Interviewer: The target is a type II toxin-antitoxin system RelE/ParE family toxin, with this sequence: MSFKIKFSKNLEEILRRLKRKDYALFLRIQKKIIQISNSDEVSIQHFKNLRGDLSNYKRVHIGHFVLLFRVEGNTIIFEDFRHHDKAYQR

The starting nanobody is: QVQLQESGGGLVQAGGSLRLSCTTSGFTSNRYFISWFRQAPGEEREFVGAIFVVLGITDYADSVEGRFTISRDNAKNTFYLQMNSLKTEDTAVYYCARITEDAGRRGNPRGVDVWGQGTQVTVSS

Backbone model:
Amino acid sequence: MSFKIKFSKNLEEILRRLKRKDYALFLRIQKKIIQISNSDEVSIQHFKNLRGDLSNYKRVHIGHFVLLFRVEGNTIIFEDFRHHDKAYQR
Amino acid sequence: QVQLQESGGGLVQAGGSLRLSCTTSGFTSNRYFISWFRQAPGEEREFVGAIFVVLGITDYADSVEGRFTISRDNAKNTFYLQMNSLKTEDTAVYYCARITEDAGRRGNPRGVDVWGQGTQVTVSS
Repeated sequence: MSFKIKFSKNLEEILRRLKRKDYALFLRIQKKIIQISNSDEVSIQHFKNLRGDLSNYKRVHIGHFVLLFRVEGNTIIFEDFRHHDKAYQR
Repeated sequence: QVQLQESGGGLVQAGGSLRLSCTTSGFTSNRYFISWFRQAPGEEREFVGAIFVVLGITDYADSVEGRFTISRDNAKNTFYLQMNSLKTEDTAVYYCARITEDAGRRGNPRGVDVWGQGTQVTVSS
């Protein structure tokens, strides 16, 4: 069973800008999004969660940045892409 | 009404290239995938590749990755499937299809809400 996929408006804007201004980074993010999107219910649990109040969000590192996503039922929601130092800000 | 129409199919020798087009009309949102599927005689439709239109994020079946590329031309409401290094195994009817974001299963024919009519690609040895 494959997951449904959604993107937050914030992430869409970030990715649209990166596609024009840093295509190499965009491609790395795209590859990771596809990898996550092809996960099953078991493999998706191997992605690490944030600590504390954001513990329902999963993260993956891409260089000095993190891609944030969460799983709700049968849907993966890609939420944000931010510098590692800012990963725990709301 | 939402419509999709493929064109550009034909006969090509193995190792050659061909570009398919998928012309869209009646679309009111950009939150969907355009997916390409193909079907050989006696077979089920198989996923070829997809583009999430809002972001231009692409994914491809393993059998075609590195050889096929999906792109778009917003001015013409047209998506392309560029097929390079064609093999006889690529012979099939090729379909473009819309899968909405809420359906989310870009490679699953059962998630398609609008199919094109199909265009034949024949790769001769």

Designer: All structures and binding effects discussed here are computed predictions rather than measurements.

Interviewer: Numbering sequentially along each chain, the first mutant has valine in place of the binder's Phe52 and leucine in place of Glu101. How does it fare?

Designer: It scores below the start. Phe52, in CDR2, originally rests against the target's Phe7, while Glu101, in CDR3, lies along target Lys6 and hydrogen-bonds to the Phe7 backbone. The mutant has no reliable pose, and this pairing cannot separate the two effects.

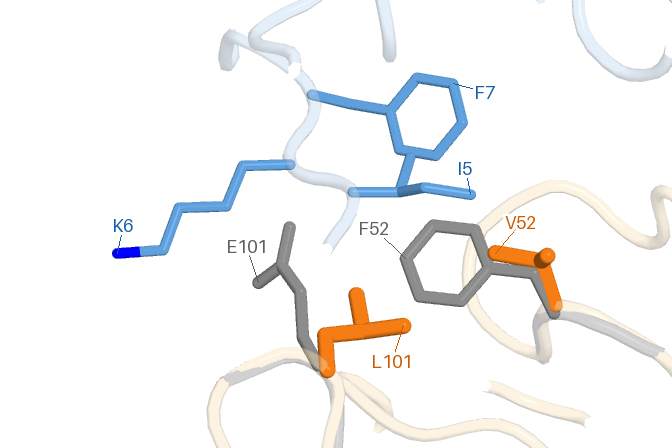
Valine at 52 and leucine at 101, overlaid on the earlier pose, with old side chains gray, new ones orange, and target Ile5, Lys6 and Phe7 blue. Throughout, dashed lines are the polar contacts of just the one model drawn; the description keeps to bonds found in a majority of the models.

Interviewer: What about leucine in place of Glu101 alone?

Designer: That is predicted to bind more weakly too. Leucine removes a negative charge near the target's Glu12, but its side chain cannot hydrogen-bond to the target backbone. Polarity may matter more than the repulsion, though the new contacts are uncertain.

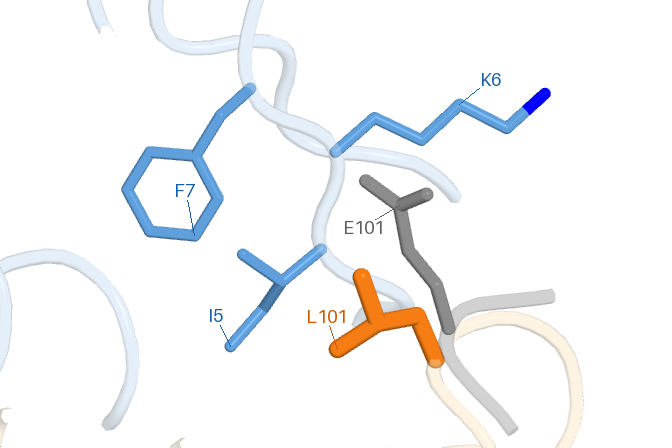
Leucine in place of Glu101, beside target Ile5, Lys6 and Phe7.

Interviewer: And isoleucine in place of Glu101?

Designer: It also scores below the start, with no dependable pose. Differently branched hydrocarbons both lose out, which suggests that this spot beside the target's backbone prefers a polar group.

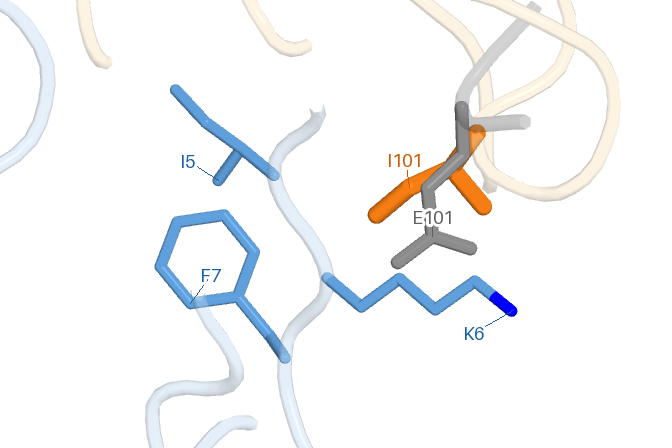
Isoleucine in place of Glu101, beside target Ile5, Lys6 and Phe7.

Interviewer: In CDR2, what does arginine in place of Ile57 do?

Designer: The mutant is predicted to bind more weakly. Ile57 nestles against the target's Phe7, Phe26 and Gln30. Arginine's placement is unclear, but a long, charged side chain probably suits that largely aromatic patch poorly.

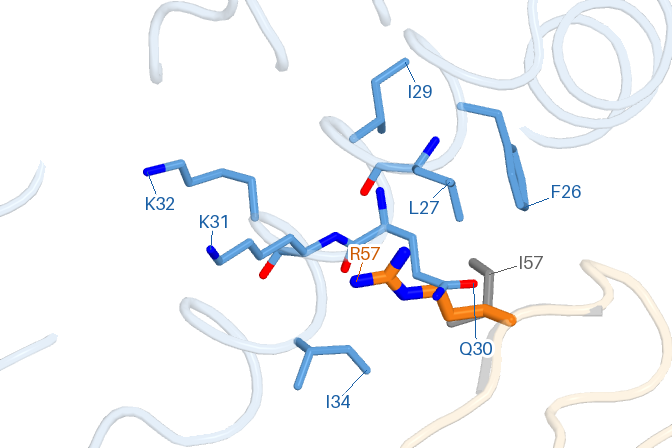
Arginine in place of Ile57, overlaid on the earlier pose near target Phe26, Gln30, Lys31 and Ile34.

Interviewer: How about serine in place of Asp102, in CDR3?

Designer: It scores about level with the start, which remains the current lead. Aspartate has a salt bridge to target Lys6 and a backbone hydrogen bond to Lys4, whereas serine only grazes target Ser2. The binder's Glu101 and Arg105 lose their hydrogen bonds to the target backbone, and Glu101 leaves Lys6. New packing between binder Ala103 and target Ile5 may partly compensate.

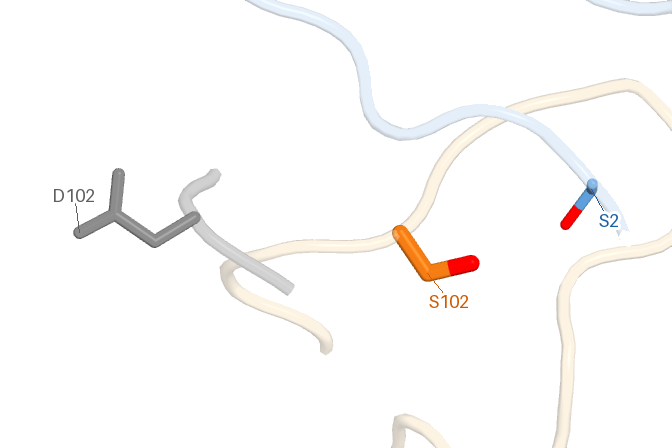
Serine in place of Asp102 near target Ser2, with the old binder overlaid on the new pose.

Interviewer: And phenylalanine in place of Leu55, in CDR2?

Designer: That scores below the current lead. Leucine fits among the target's Phe7, Glu12 and Leu15. Phenylalanine is also hydrophobic, so its larger, rigid ring may be the difficulty, but the pose is too uncertain to confirm that.

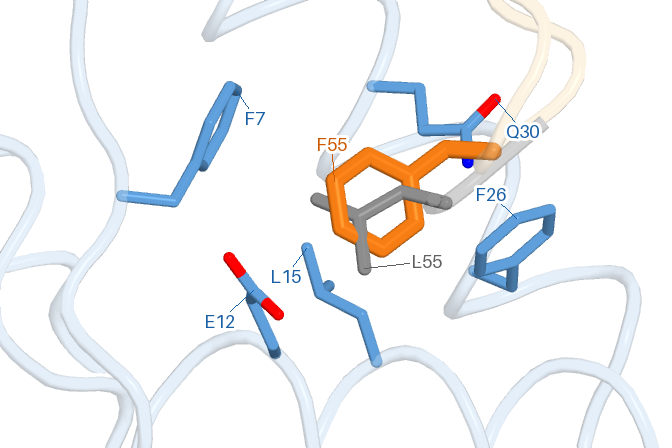
Phenylalanine in place of Leu55, with target Phe7, Glu12, Leu15, Phe26 and Gln30.

Interviewer: What happens with asparagine in place of Ile57?

Designer: Predicted binding is weaker, and no trustworthy pose emerges. Asparagine is close to isoleucine in size but polar. Taken with the arginine result, this suggests that the target's Phe7 and Phe26 want a hydrophobic partner.

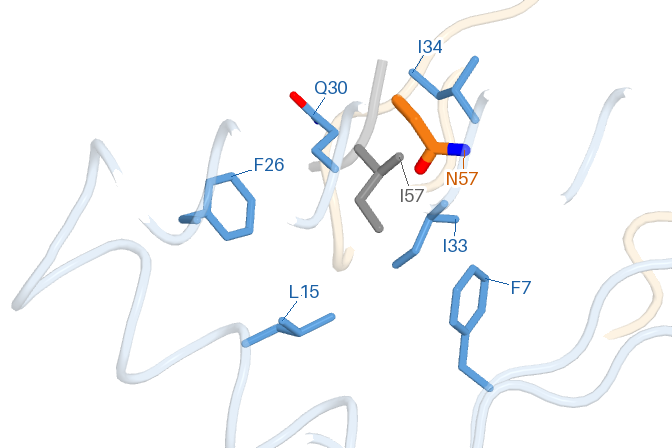
Asparagine in place of Ile57, with target Phe7, Phe26, Gln30 and Ile34.

Interviewer: What about aspartate in place of Gly107, in CDR3?

Designer: This mutant is predicted to bind more tightly and becomes the current lead. Glycine makes no lasting contact, while aspartate hydrogen-bonds to the target's Ser2. The neighbouring binder Arg106 also gains a hydrogen bond to target Ser37. A carboxylate is a good acceptor, so it plausibly extends the polar network around the target's N-terminus.

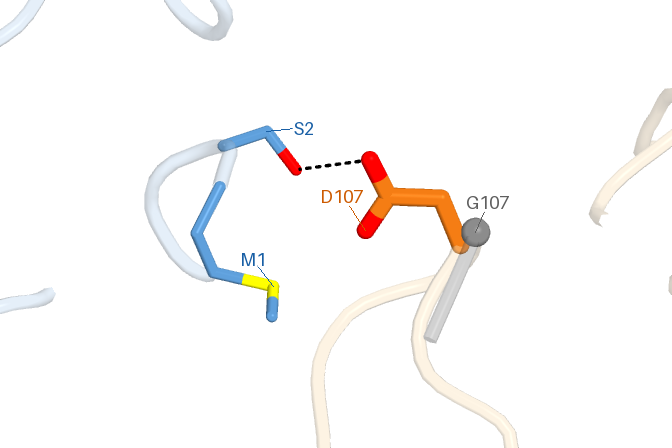
Aspartate in place of Gly107, beside target Met1 and Ser2.

Interviewer: In the same loop, how does alanine in place of Gly104 fare?

Designer: It scores far below the current lead. Either residue merely brushes target Lys4, but binder Arg106 loses its hydrogen bond to target Ser37. Those contacts hardly explain so large a drop. Glycine permits backbone angles that alanine disfavors, and the loop may need them.

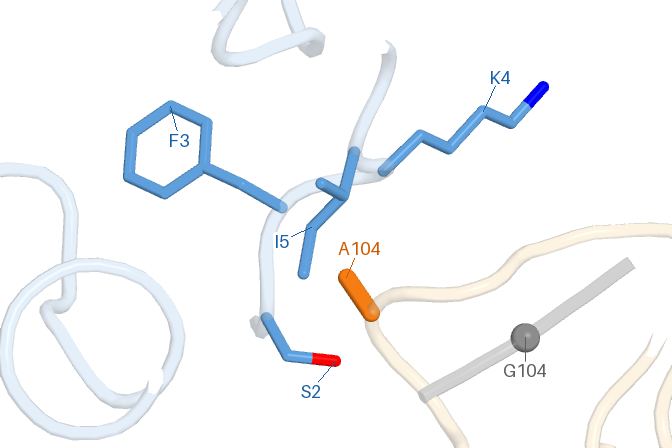
Alanine in place of Gly104 near target Ser2 through Ile5, with the old binder overlaid on the new pose.

Interviewer: And leucine in place of Gly56, in CDR2?

Designer: It is predicted to bind more weakly. Like glycine, leucine only skims the target's Lys19 and Gln30, and binder Leu55 stops packing against target Glu12. The added bulk seems to unsettle its neighbour without earning anything itself.

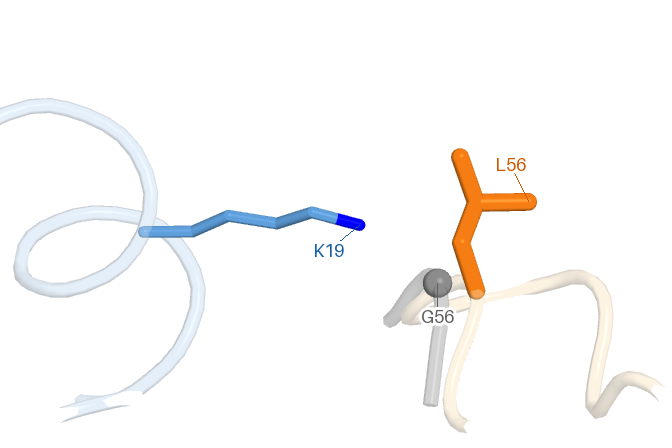
Leucine in place of Gly56, near target Lys19.

Interviewer: What comes of lysine in place of Leu55 together with aspartate in place of Glu101?

Designer: The pair scores far below the current lead and cannot be placed reliably. Lysine puts a charge where leucine meets the target's hydrophobic Phe7 and Leu15. Aspartate shortens the side chain lying along target Lys6 while keeping the charge that may repel Glu12. Either swap, or both, could be responsible.

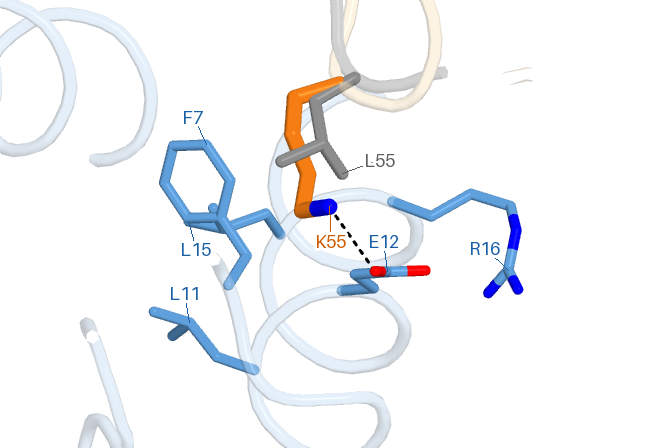
Lysine in place of Leu55, with target Phe7, Glu12, Leu15 and Arg16.

Interviewer: How about phenylalanine in place of Arg106, in CDR3?

Designer: That mutant is predicted to bind more weakly. Arginine hydrogen-bonds to the target's Ser37 and Asn38, whereas the ring has no donors and scarcely reaches target Ile5. Binder Arg105 picks up hydrogen bonds to the backbone of target Phe3 and Ser37, apparently without covering the loss.

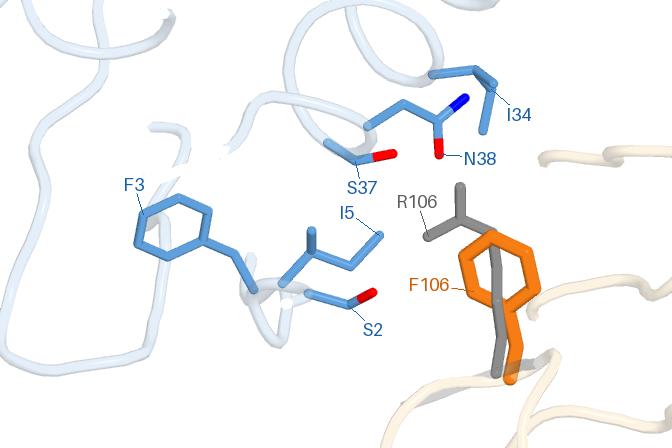
Phenylalanine in place of Arg106, with target Phe3, Ile5, Ser37 and Asn38.

Interviewer: And leucine in place of Phe33, in CDR1, with histidine in place of Asp107?

Designer: It scores about the same, so neither swap is kept. Leucine gives up Phe33's packing against target Ile5. Histidine loses the hydrogen bond to target Ser2 and just grazes Asn38, and binder Arg105 no longer rests on Ser2. The contacts don't explain why these losses are tolerated.

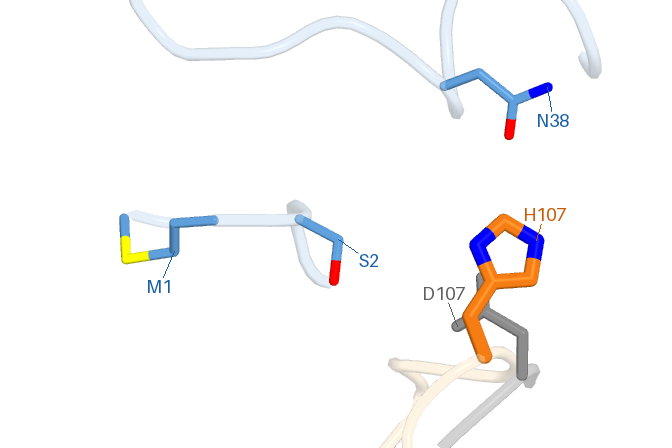
Histidine in place of Asp107, near target Met1, Ser2 and Asn38.

Interviewer: What does tyrosine in place of Val54 do in CDR2?

Designer: It scores above the current lead and takes over. Valine hardly reaches Glu12 and Arg16 on the target's helix. Tyrosine lies against both and hydrogen-bonds to Arg16. Its long ring and polar tip appear to suit these charged side chains, enough to outweigh binder Leu55 losing its packing against target Leu15.

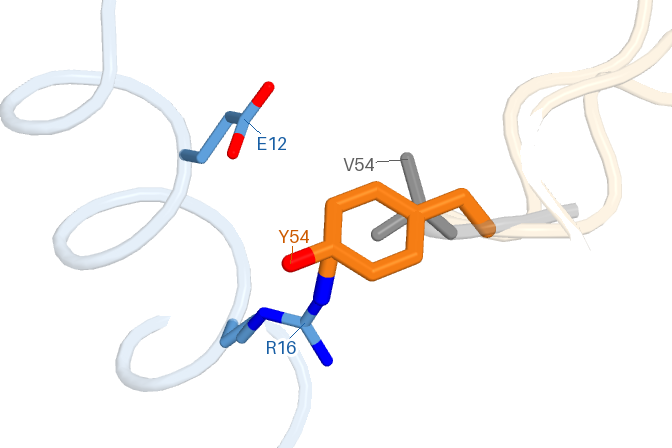
Tyrosine in place of Val54, beside target Glu12 and Arg16.

Interviewer: What about tyrosine in place of Phe52, plus asparagine in place of Glu101?

Designer: This mutant is predicted to bind more tightly, and both swaps carry forward. Tyr52 keeps the ring contact with target Phe7 and adds a hydrogen bond to Glu12. Asn101 only brushes target Lys4, Ile5 and Lys6, but it stays polar while removing the like charge near Glu12. Binder Leu55 also gains packing against target Leu15 and Arg16. Both swaps make chemical sense, though neither can be credited separately.

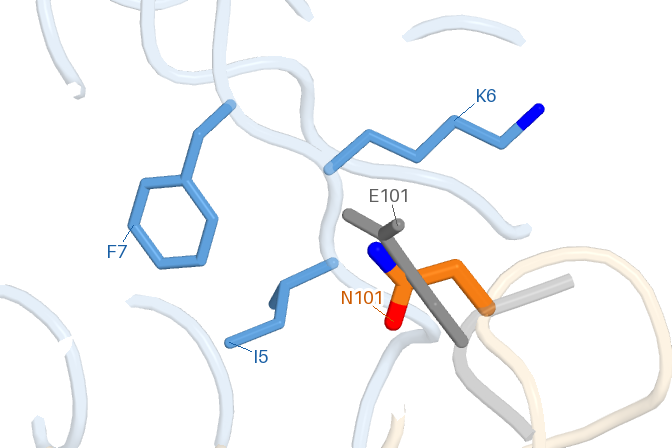
Asparagine in place of Glu101, beside target Ile5, Lys6 and Phe7.

Interviewer: And arginine in place of Ala103, in CDR3?

Designer: Predicted binding is essentially unchanged, and the current lead stays. Neither residue holds a steady contact with the target. Binder Asp102 loses its salt bridge to target Lys6, which, like the earlier serine swap, suggests that the bridge is dispensable.

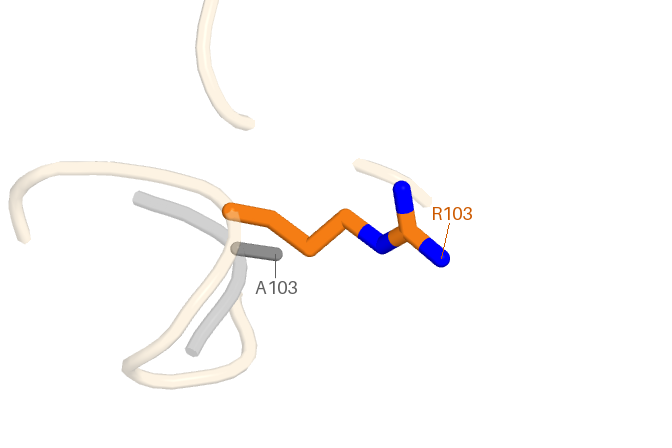
Arginine in place of Ala103, with no target residue near enough to draw.

Interviewer: How do leucine in place of Asn101 and proline in place of Arg106 fare together?

Designer: They score far below the current lead. The pose shifts, with Leu101 settling against target Ile34 and proline making none of arginine's hydrogen bonds to target Ser2, Ser37 and Asn38. Binder Phe33 comes off target Ile5, and Leu55 loses both its packing against target Arg16 and its backbone hydrogen bond to Lys19. Proline may also distort the loop, but the swaps' effects cannot be separated.

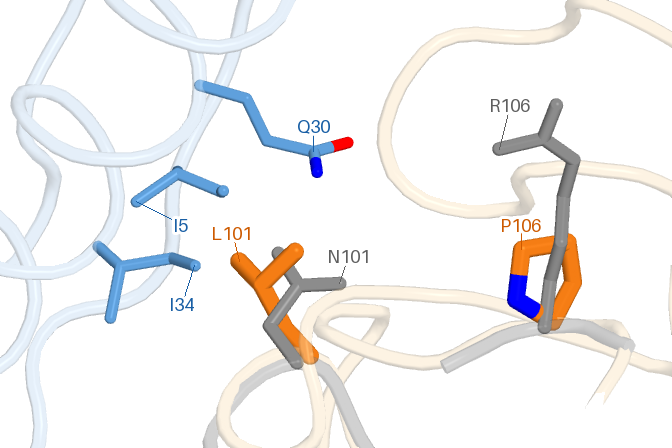
Leucine at 101 and proline at 106 near target Ile5, Gln30 and Ile34, with the old binder overlaid on the new pose.

Interviewer: What about serine in place of Asp107, with aspartate in place of Asn108?

Designer: That mutant is predicted to bind far more weakly. In the current lead, Asp107 sits against target Met1 and Ser2, hydrogen-bonding to Ser2's backbone and side chain, while Asn108 leans on Met1. Neither replacement keeps a stable contact, and binder Arg106 loses its bond to Ser2. Together the swaps seem to loosen the hold on the target's N-terminus, even though the negative charge moves just one position.

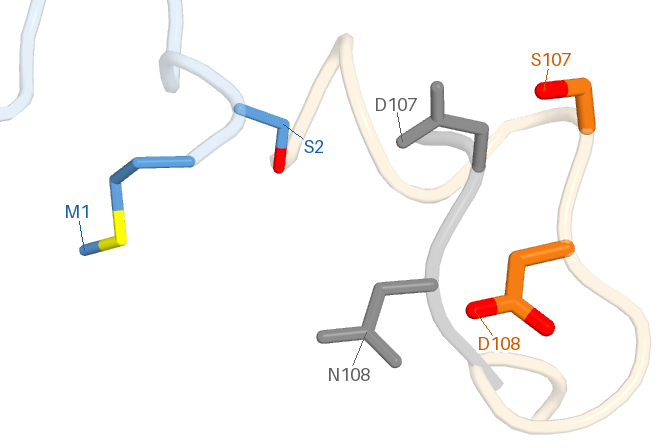
Serine at 107 and aspartate at 108, near target Met1 and Ser2.

Interviewer: And glycine in place of Phe33, with asparagine in place of Arg106?

Designer: It scores far below the current lead, and its pose is unresolved. Glycine removes the ring that covers target Ile5, and asparagine is probably too short to span target Ser2, Ser37 and Asn38 as arginine does. How much each contributes is unknown.

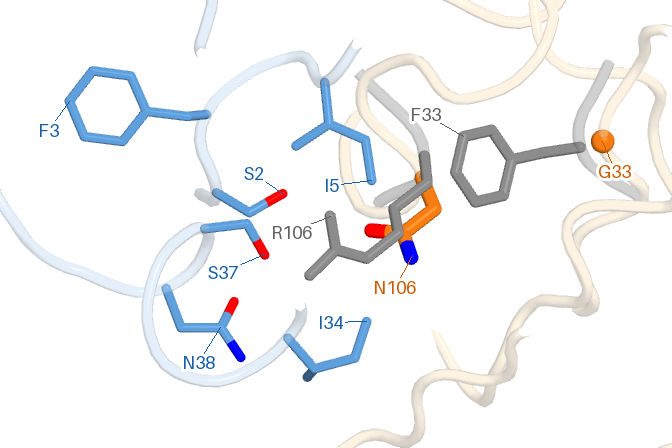
Glycine at 33 and asparagine at 106, overlaid on the earlier pose near target Ser2, Ile5, Ser37 and Asn38.

Interviewer: Which design comes out best overall?

Designer: The one with tyrosine in place of both Phe52 and Val54, asparagine in place of Glu101, and aspartate in place of Gly107. It scores far above the start, and its interface is predicted with confidence. Its sequence is: QVQLQESGGGLVQAGGSLRLSCTTSGFTSNRYFISWFRQAPGEEREFVGAIYVYLGITDYADSVEGRFTISRDNAKNTFYLQMNSLKTEDTAVYYCARITNDAGRRDNPRGVDVWGQGTQVTVSS

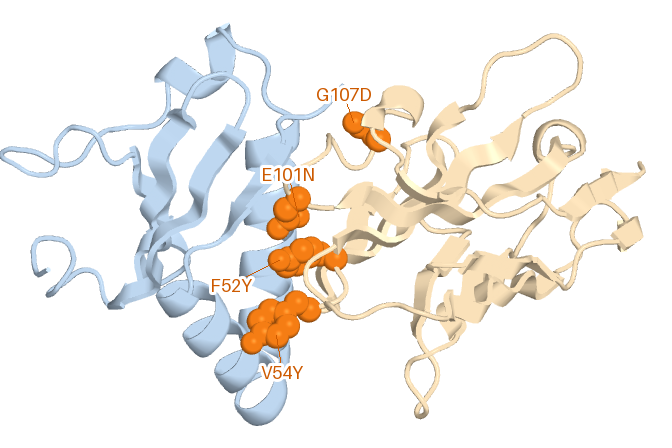
The whole final complex, with the target pale blue, the binder pale orange and side chains that differ from the start as orange spheres.

Interviewer: So what does this target want from a binder?

Designer: The predictions favor a hydrophobic centre in CDR2. Binder Leu55 and Ile57 cover the target's Phe7, Leu15, Phe26 and Ile34, and a ring at 52 joins them on Phe7. Alongside, Tyr54 reaches target Glu12 and Arg16, while Tyr52 hydrogen-bonds to Glu12. From CDR1, Arg31 forms a salt bridge with that same glutamate and Phe33 meets target Ile5.

In CDR3 they favor hydrogen-bonding side chains: arginine at 106 for target Ser2, Ser37 and Asn38, and aspartate at 107 for Ser2, although histidine there is tolerated alongside leucine at 33. Position 101 appears to prefer a polar residue, with neutral asparagine favored in combination with Tyr52. Positions 102 and 103 look more forgiving.

The predictions argue against polar or charged residues at 57, phenylalanine at 55 or 106, leucine or isoleucine at 101, and adding side chains at the binder's Gly56 and Gly104. Those glycines hardly touch the target, yet they may give the loops the shapes that their neighbours need.